Mutating an antibody Fv against a DUF177 domain-containing protein

The starting design is an antibody Fv that meets its target, a DUF177 domain-containing protein, with loops from both chains. The structures and binding effects described here are computed predictions, not measurements.

Target sequence: MLSFNVAQLEKGLIGSTREYQIDDPLTVDGQNINVKGSVKFTRTNRSILVSTDLKTALPLECCRCLNQYECPLEVRFEEEFFPTLDVTSGLPLDVEDAEENFTIDEHHVLDLTEAIRQYVILAQPMKPLCRIDCPGIQTK

Starting design: VH: QITLKESGPTLVKPTQTLTLTCTVSGFDAAQSRINWIRQPPGKALEWLGVIRPLNRKSYNAAFMSRLTITKDNSKNQVVLTMNNMDPVDTATYYCARRGIAPSERGFDYWGQGTLVTVSS VL: DIQMTQSPSSLSASVGDRVTITCKASQDIDDRLAWYQQKPGKAPKLLIYDADILQTGVPDRFSGSGYGTDFTFTISSLQPEDIATYFCQQYKSSPYTFGQGTKLEIK

The predicted pose of the binder on its target:
């Protein structure tokens, strides 16, 4: 599960942290993959900062030999998630450009799914190769 | 050491398009929030917009119709493009980073600034 | 847009004096306010954020206070190197806006 209730962290002091290990399935471009590693949540003055160190493997087509291979990817990012409801007052919070920001829902649930998916897509090599010295298509 | 540096100085003619490049060092532009801010001579600073990780952007509505901010992660650069320049757009332009951990601190690192002159 | 109005626009004081600059927001901005120092020809330098928190490396003679719409910036004992223009900035809502500045001079 890539969703976390962060209400207690939201109530904490600025700079407070929570750390988790994840080992969870994720769908990227119709492919089911597994994402494993550490996540760290840091309470900032207006958001929860998510720091990740994740590993996964994505099935890709080698651009030289055209064979399918499992491309190992490392996904390290920092992202802000903005609360939409004040944890203390219960009043709505104004999130600027909500479509452009990651948010924490009205139940104080922080869901990493979409952020991880986007960073997996970003982490893909421009020229996927099944190995560094792939000889390409071999006939005979 | 964290640094930001704007390209220029630049002279443009009215109606032309301004392009400024902010080159950052000591941190990764792809993982940062880089803002563009300008200061017309003798006037207050004006926030133009921000680009965040995953190319997510916010613009000041007053400039939004002619403003584009992009990242070139391979060069560790952020690019401002502003169309249809006018003499009133003459200003010193800054790129600045917003820190977020453990506390947001406003714009904690600034470039030295670059003068953009729009001749009439 | 939230307008930030500073007072005074200029100020002259002696070394050792207590200096006070105020900033008023046209709308409630909670504590989402920063104070900057800008010397001629230089980029602004962040001094205070969240109205009253001192940025790392900033001398403790600088302080801030306020919440809502009325904010105060204080230099407890003015030093010669404090000659600059000072301004506030709100970051409660976009567009982020700055005060017009207070030019501080030494008598």
């Amino acid at each position: 599960m890539l969703s976390f209730n962060v209400a207690q962290l939201e109530k904490g002091l600025i700079g407070s942290t929570r750390e988790y290990q994840i080992d969870d399935p994720l769908t990227v471009d119709g492919q089911n993959i597994n994402v494993k590693g550490s996540v760290k949540f840091t309470r900032t003055n207006r958001s929860i900062l998510v720091s990740t160190d994740l590993k996964t493997a994505l099935p890709l087509e080698c651009c030289r030999c055209l064979n399918q291979y499992e491309c190992p990817l490392e996904v390290r990012f920092e992202e802000e998630f903005f609360p939409t409801l004040d944890v203390t007052s219960g009043l709505p919070l104004d999130v600027e450009d909500a479509e452009e920001n990651f948010t924490i829902d009205e139940h104080h649930v922080l869901d990493l799914t979409e952020a991880i998916r986007q960073y997996v897509i970003l982490a893909q090599p421009m020229k996927p190769l099944c190995r560094i010295d792939c000889p390409g298509i071999q006939t005979k | 050491q964290i640094t930001l540096k704007e390209s220029g100085p630049t002279l443009v003619k009215p109606t032309q398009t301004l392009t400024l490049t902010c080159t950052v060092s000591g941190f990764d532009a792809a993982q940062s929030r880089i803002n563009w801010i300008r200061q017309p001579p003798g006037k207050a600073l004006e926030w133009l917009g921000v680009i965040r990780p995953l190319n997510r952007k916010s613009y000041n509505a007053a400039f939004m119709s002619r403003l584009t901010i992009t990242k070139d992660n391979s060069k560790n650069q952020v690019v401002l493009t502003m169309n249809n320049m006018d003499p009133v757009d003459t200003a010193t332009y800054y790129c600045a980073r917003r820190g977020i951990a453990p506390s947001e601190r406003g714009f904690d690192y600034w470039g030295q600034g670059t003068l953009v002159t729009v001749s009439s | 847009d939230i307008q930030m109005t500073q007072s005074p626009s200029s100020l002259s004081a002696s070394v050792g004096d207590r200096v006070t600059i105020t900033c008023k927001a046209s709308q409630d901005i909670d504590d989402r306010l920063a104070w900057y120092q800008q010397k001629p020809g230089k980029a602004p330098k962040l001094l205070i954020y969240d109205a009253d928190i001192l940025q790392t490396g900033v001398p403790d003679r600088f302080s801030g206070s306020g919440y809502g719409t009325d904010f105060t910036f204080t230099i407890s004992s003015l030093q010669p190197e404090d000659i600059a223009t000072y301004f506030c900035q709100q970051y409660k809502s976009s567009p982020y806006t700055f005060g017009q500045g207070t030019k501080l001079e030494i008598k």

H: and L: mark the binder's heavy and light chains, and unprefixed residues belong to the target. Numbering is sequential along each chain.

H:Leu54 rests against Phe102, Gln118 and Tyr119, while H:Ile100 lies on Leu49 and Glu80. H:Arg56 and H:Arg98 form salt bridges with Glu79 and Glu80, respectively, and H:Glu104 pairs with Arg46. The light chain reaches target loops at Arg46 and Glu96. Each variant is built on and compared with the best design so far, called the working design.

Variant 1. In CDR-L3, L:Ser93 grazes Glu96, while L:Ser94 rests against it and makes a backbone hydrogen bond. Weaker or stronger: the binder with L:Ser93Pro/L:Ser94Ile?

Prediction: Weaker, so both serines stay. No reliable pose emerges. Proline's rigidity or isoleucine's bulk may disturb the loop beside Glu96, but their effects cannot be separated.

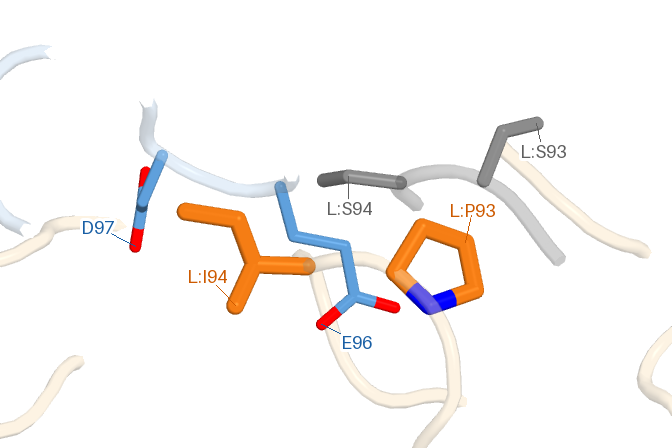
L:Ser93Pro/L:Ser94Ile near Glu96 and Asp97, with old side chains gray, new ones orange and target residues blue. Here and below, any dashes link polar atoms that lie close in one sampled model; a bond that most other predictions lack is treated as absent in the text.

Variant 2. H:Pro53 in CDR-H2 lightly brushes Glu78, Glu79 and Tyr119. Does H:Pro53Lys give the target a stronger partner than the working design?

Prediction: No, a far weaker one, and proline stays. The binder cannot be placed with confidence. Although lysine complements the nearby glutamates in charge, the site may need proline's compact, loop-shaping ring.

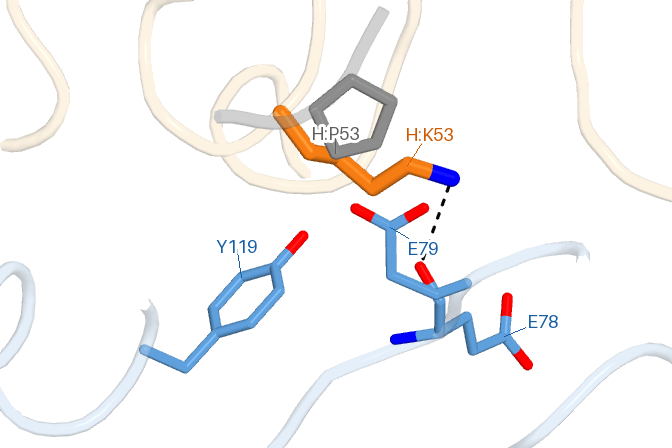
H:Pro53Lys with Glu78, Glu79 and Tyr119.

Variant 3. H:Pro102 in CDR-H3 skims Ile14, Gly15 and the stretch from Thr42 to Asn45. True or false: H:Pro102Ser boosts predicted affinity.

Prediction: False; affinity stays about level, and the mutation is not kept. Serine only grazes Asn45, and the H:Glu104 salt bridge to Arg46 disappears. The lost contacts seem to contribute little here.

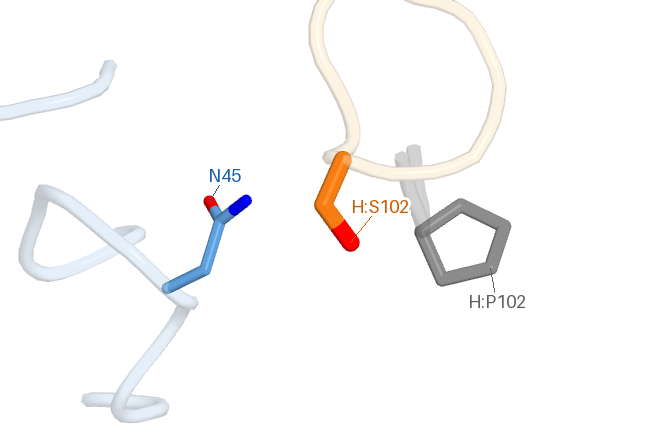
H:Pro102Ser beside Asn45, with the old binder laid onto the new pose.

Variant 4. H:Gln31 in CDR-H1 lies against Phe77 and hydrogen-bonds to the Glu78 backbone. If built, would H:Gln31Tyr beat the working design at binding?

Prediction: Most likely, yes, and it becomes the working design. Tyrosine settles against the helical residues Tyr119 and Leu122. H:Pro53 now also presses on Tyr119, while L:Arg32 no longer leans on Arg46. Covering this largely nonpolar surface with a ring probably outweighs the lost hydrogen bond.

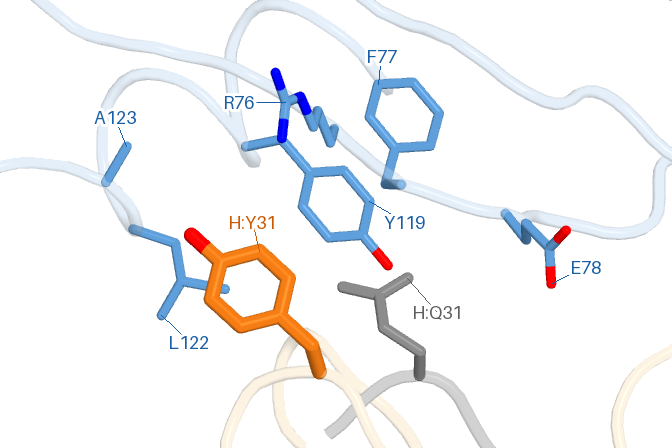
H:Gln31Tyr among Phe77, Glu78, Tyr119 and Leu122.

Variant 5. H:Arg56 in CDR-H2 forms a salt bridge with Glu79, lies against Glu100 and hydrogen-bonds to its backbone. Weaker or stronger: the binder with H:Arg56Gln?

Prediction: Much weaker, so arginine stays. There is no dependable pose to inspect. Glutamine is shorter and neutral, so losing the charge pair with Glu79 is a likely cause.

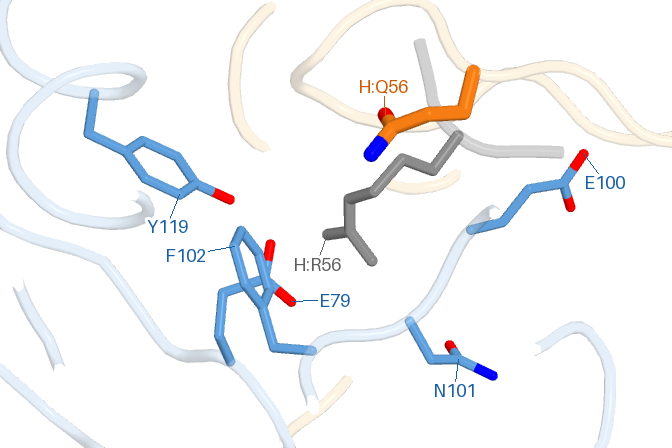
H:Arg56Gln with Glu79, Glu100 and Phe102.

Variant 6. H:Pro53 rests on Tyr119, and H:Lys57, also in CDR-H2, hydrogen-bonds to Glu100 through its own backbone. Does H:Pro53Phe/H:Lys57Tyr give the target a stronger partner?

Prediction: No, a far weaker one, and the pair is dropped. Its placement on the target is uncertain. As in variant 2, a larger residue may fit poorly in place of proline, though the tyrosine could also contribute.

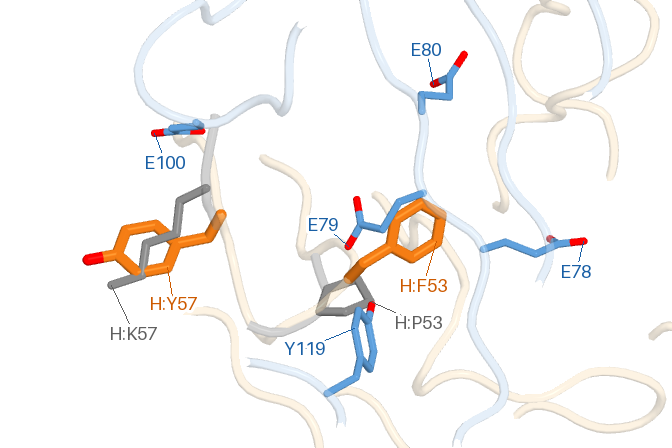
H:Pro53Phe/H:Lys57Tyr near Glu79, Glu100 and Tyr119.

Variant 7. L:Arg32 in CDR-L1 sits against Asn45. True or false: L:Arg32Gly raises predicted affinity.

Prediction: True, affinity goes up, and glycine joins the working design. It scarcely reaches Asn45, and no new contact explains the gain. Removing a bulky positive side chain may ease the approach to the loop bearing Arg46.

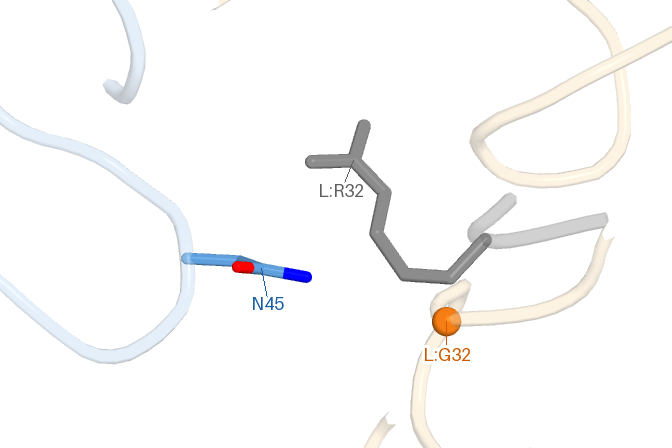
L:Arg32Gly beside Asn45.

Variant 8. H:Arg56 pairs with Glu79 and contacts Glu100 and Phe102, while L:Ser93 brushes Glu96. Would H:Arg56Asn/L:Ser93Lys, once built, bind better than the working design?

Prediction: Probably not; it falls far short and is set aside. Asparagine keeps the Glu100 contacts but loses Glu79 and Phe102. Lysine gains a salt bridge to Asp94 and lies against Glu96. Elsewhere, H:Ala30 loses its contact with Leu122, and H:Pro102 with Leu49. Variant 5 suggests that the missing arginine is the main cost, although this pair does not isolate it.

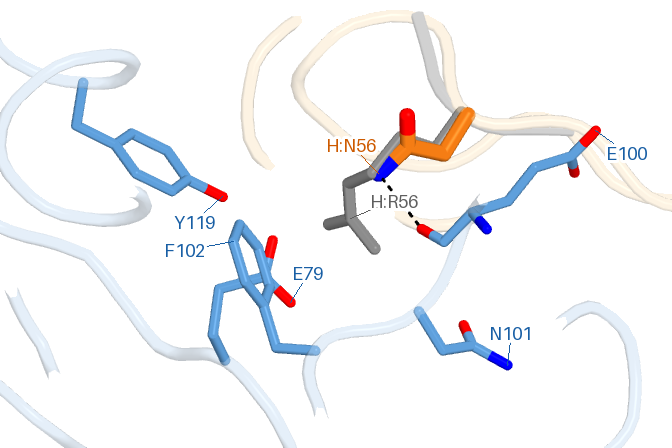
H:Arg56Asn with Glu79, Glu100 and Phe102.

Variant 9. L:Gln55 in CDR-L2 has no consistent contact with the target. Weaker or stronger: the binder with L:Gln55Glu?

Prediction: Much weaker, so glutamine stays. Glutamate makes no lasting contact either. H:Glu104 pairs with Arg46 but also comes near the like-charged Glu80, while H:Arg56 slips off Phe102 and H:Pro102 off Leu49. The effect appears indirect, perhaps because the added charge shifts CDR-H3.

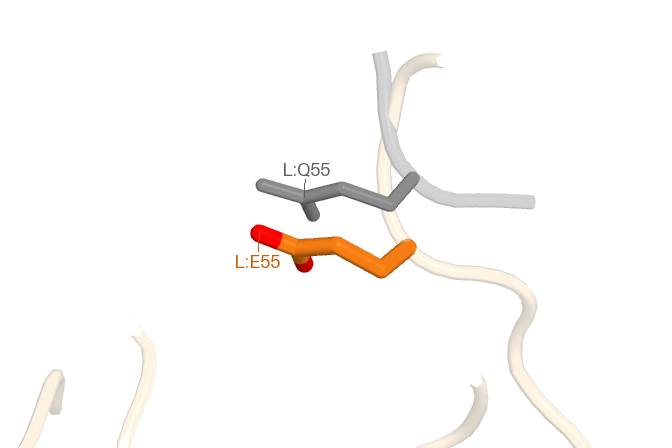
L:Gln55Glu, with no target residue close enough to draw.

Variant 10. L:Asp50, also in CDR-L2, likewise lacks a regular target contact. Does L:Asp50Tyr make the binder a stronger partner?

Prediction: No, a far weaker one, and aspartate stays. Tyrosine reaches Ile14 and Asn45, but H:Ile100 loses its packing against Glu78 and Glu80, as does H:Ala30 against Leu122. The ring may gain its contacts by nudging the heavy chain out of position.

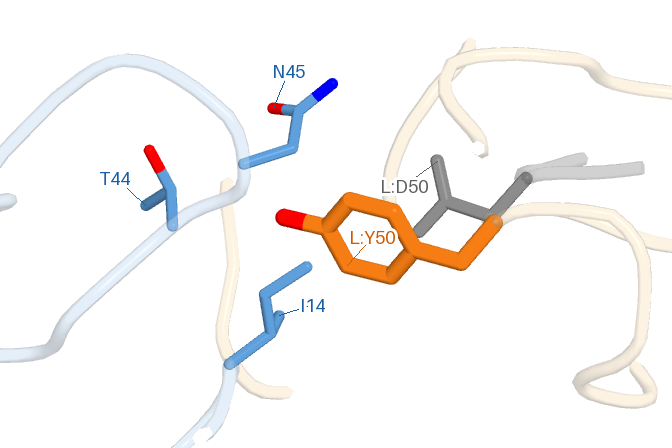
L:Asp50Tyr with Ile14, Thr44 and Asn45.

Variant 11. L:Asp31 in CDR-L1 hydrogen-bonds to Asn45, and L:Tyr91 in CDR-L3 grazes Arg46. True or false: L:Asp31Ile/L:Tyr91Asp boosts predicted affinity.

Prediction: True, affinity rises, and both mutations are carried forward. Isoleucine nestles against Ile14 and Asn45, while the new aspartate only brushes Arg46. L:Ser94 gains a hydrogen bond to Glu96, and L:Tyr96 to Arg46. Nonpolar contact with Ile14 and negative charge near Arg46 could each help, so neither mutation takes sole credit.

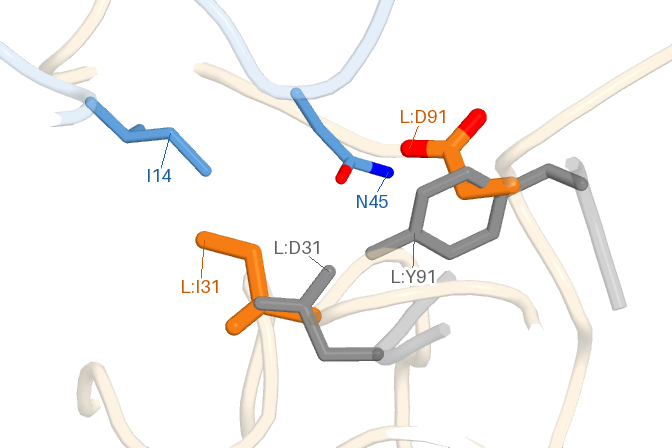
L:Asp31Ile/L:Tyr91Asp with Ile14 and Asn45.

Variant 12. The backbone of H:Lys57 hydrogen-bonds to Glu100. If built, would H:Lys57Arg beat the working design at binding?

Prediction: Probably not; they are about even, and lysine stays. Arginine keeps the same bond and the same charge, which plausibly explains the tie.

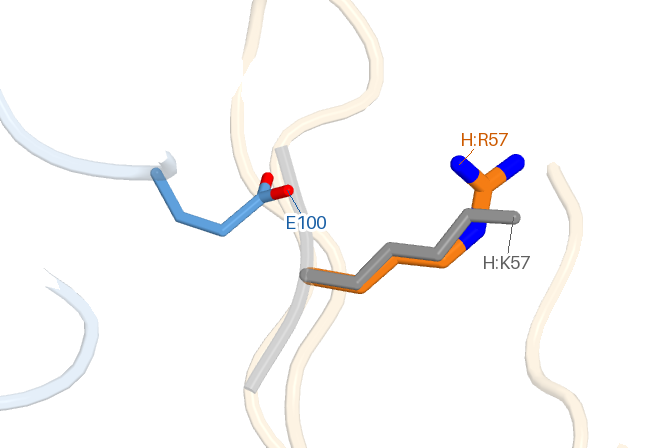
H:Lys57Arg beside Glu100.

Variant 13. In CDR-H2, H:Arg52 hydrogen-bonds to the Glu100 backbone, and H:Leu54 sits among Phe102, Gln118, Tyr119 and Leu122. Weaker or stronger: the binder with H:Arg52Tyr/H:Leu54Met?

Prediction: Much weaker, and neither mutation is kept. Without a trustworthy pose, the cause remains open. Tyrosine removes positive charge beside an acidic surface, and flexible methionine may fit less snugly than branched leucine.

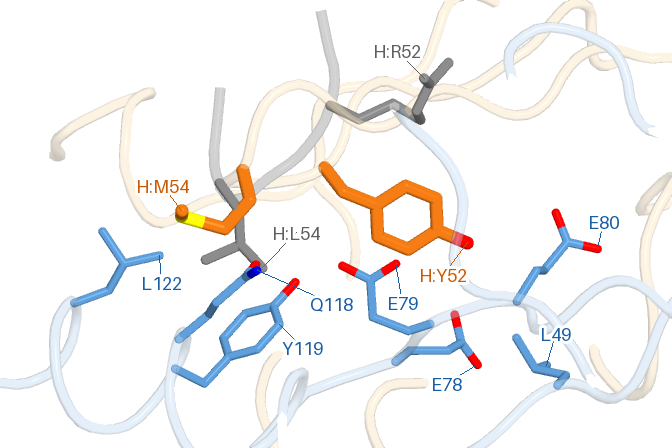
H:Arg52Tyr/H:Leu54Met near Glu79, Gln118, Tyr119 and Leu122.

Variant 14. H:Arg56 engages Glu79, Phe102 and the Glu100 backbone, while L:Tyr96 in CDR-L3 hydrogen-bonds to Arg46. Does H:Arg56Glu/L:Tyr96Val give the target a stronger partner?

Prediction: No, a far weaker one, and the working design stands. No convincing bound arrangement appears. Glutamate would likely repel Glu79, and valine's side chain cannot hydrogen-bond, so both may contribute.

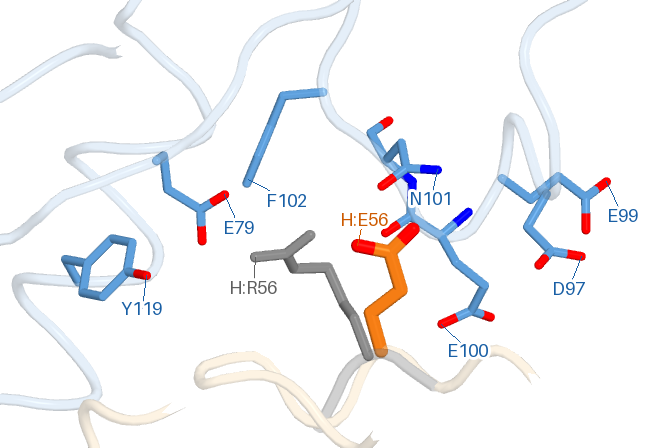
H:Arg56Glu near Glu79, Glu100 and Phe102, with the variant laid onto the earlier design's pose.

Variant 15. H:Asn55 in CDR-H2 just reaches Glu100, and H:Ala101 in CDR-H3 skims Leu49 and Glu78. True or false: H:Asn55Asp/H:Ala101Ser raises predicted affinity.

Prediction: False; affinity stays about level, and the pair is not adopted. Both new residues keep the same glancing contacts, though H:Pro102 loses its packing against Leu49. These lightly engaged positions seem to tolerate replacements of similar size.

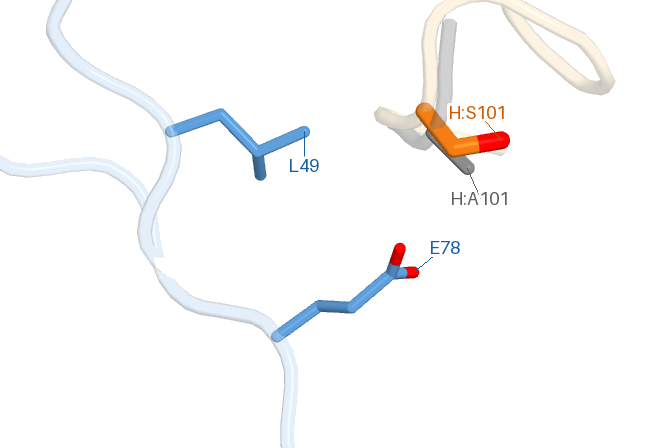
H:Ala101Ser with Leu49 and Glu78.

The best design overall is variant 11, which carries H:Gln31Tyr/L:Asp31Ile/L:Arg32Gly/L:Tyr91Asp. It is predicted to bind far better than the starting design, and its interface is modelled with confidence.

Final design: VH: QITLKESGPTLVKPTQTLTLTCTVSGFDAAYSRINWIRQPPGKALEWLGVIRPLNRKSYNAAFMSRLTITKDNSKNQVVLTMNNMDPVDTATYYCARRGIAPSERGFDYWGQGTLVTVSS VL: DIQMTQSPSSLSASVGDRVTITCKASQDIDIGLAWYQQKPGKAPKLLIYDADILQTGVPDRFSGSGYGTDFTFTISSLQPEDIATYFCQQDKSSPYTFGQGTKLEIK

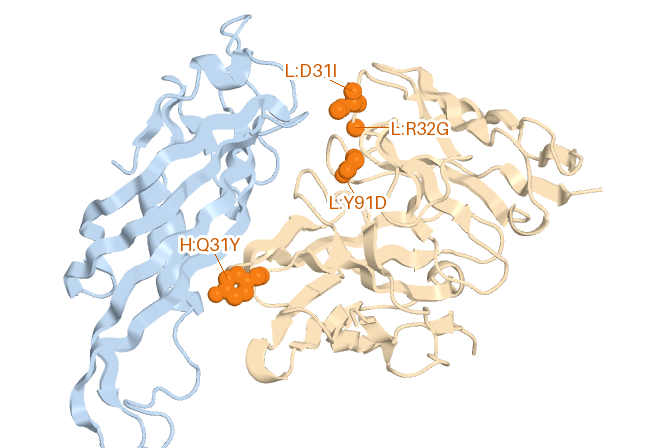
The whole final complex, with the target pale blue, the binder pale orange and side chains that differ from the start as orange spheres.

Against this target, the predictions favor aromatic and nonpolar side chains over the helix bearing Tyr119 and Leu122. H:Tyr31 has the most direct support, and H:Ala30, H:Pro53 and H:Leu54 complete that patch. H:Ile100 and H:Pro102 similarly cover Leu49.

They also favor positive charge facing the acidic strand. H:Arg56 and H:Arg33 pair with Glu79, and H:Arg98 with Glu80, while H:Arg52 and H:Arg56 hydrogen-bond to the Glu100 backbone. Every variant that replaces H:Arg56 is predicted to bind far more weakly.

Near Ile14, Asn45 and Arg46, the preference is for small, uncharged L:Gly32, along with nonpolar L:Ile31 and acidic L:Asp91, which are supported only as a pair. Polar L:Ser94 and L:Tyr96 supply hydrogen bonds to Glu96 and Arg46, respectively.

The predictions argue against large replacements for H:Pro53, tyrosine in place of L:Asp50 and negative charge in place of L:Gln55. They also disfavor the pairs L:Ser93Pro/L:Ser94Ile and H:Arg52Tyr/H:Leu54Met, and new light-chain contacts that come with a loss of heavy-chain packing.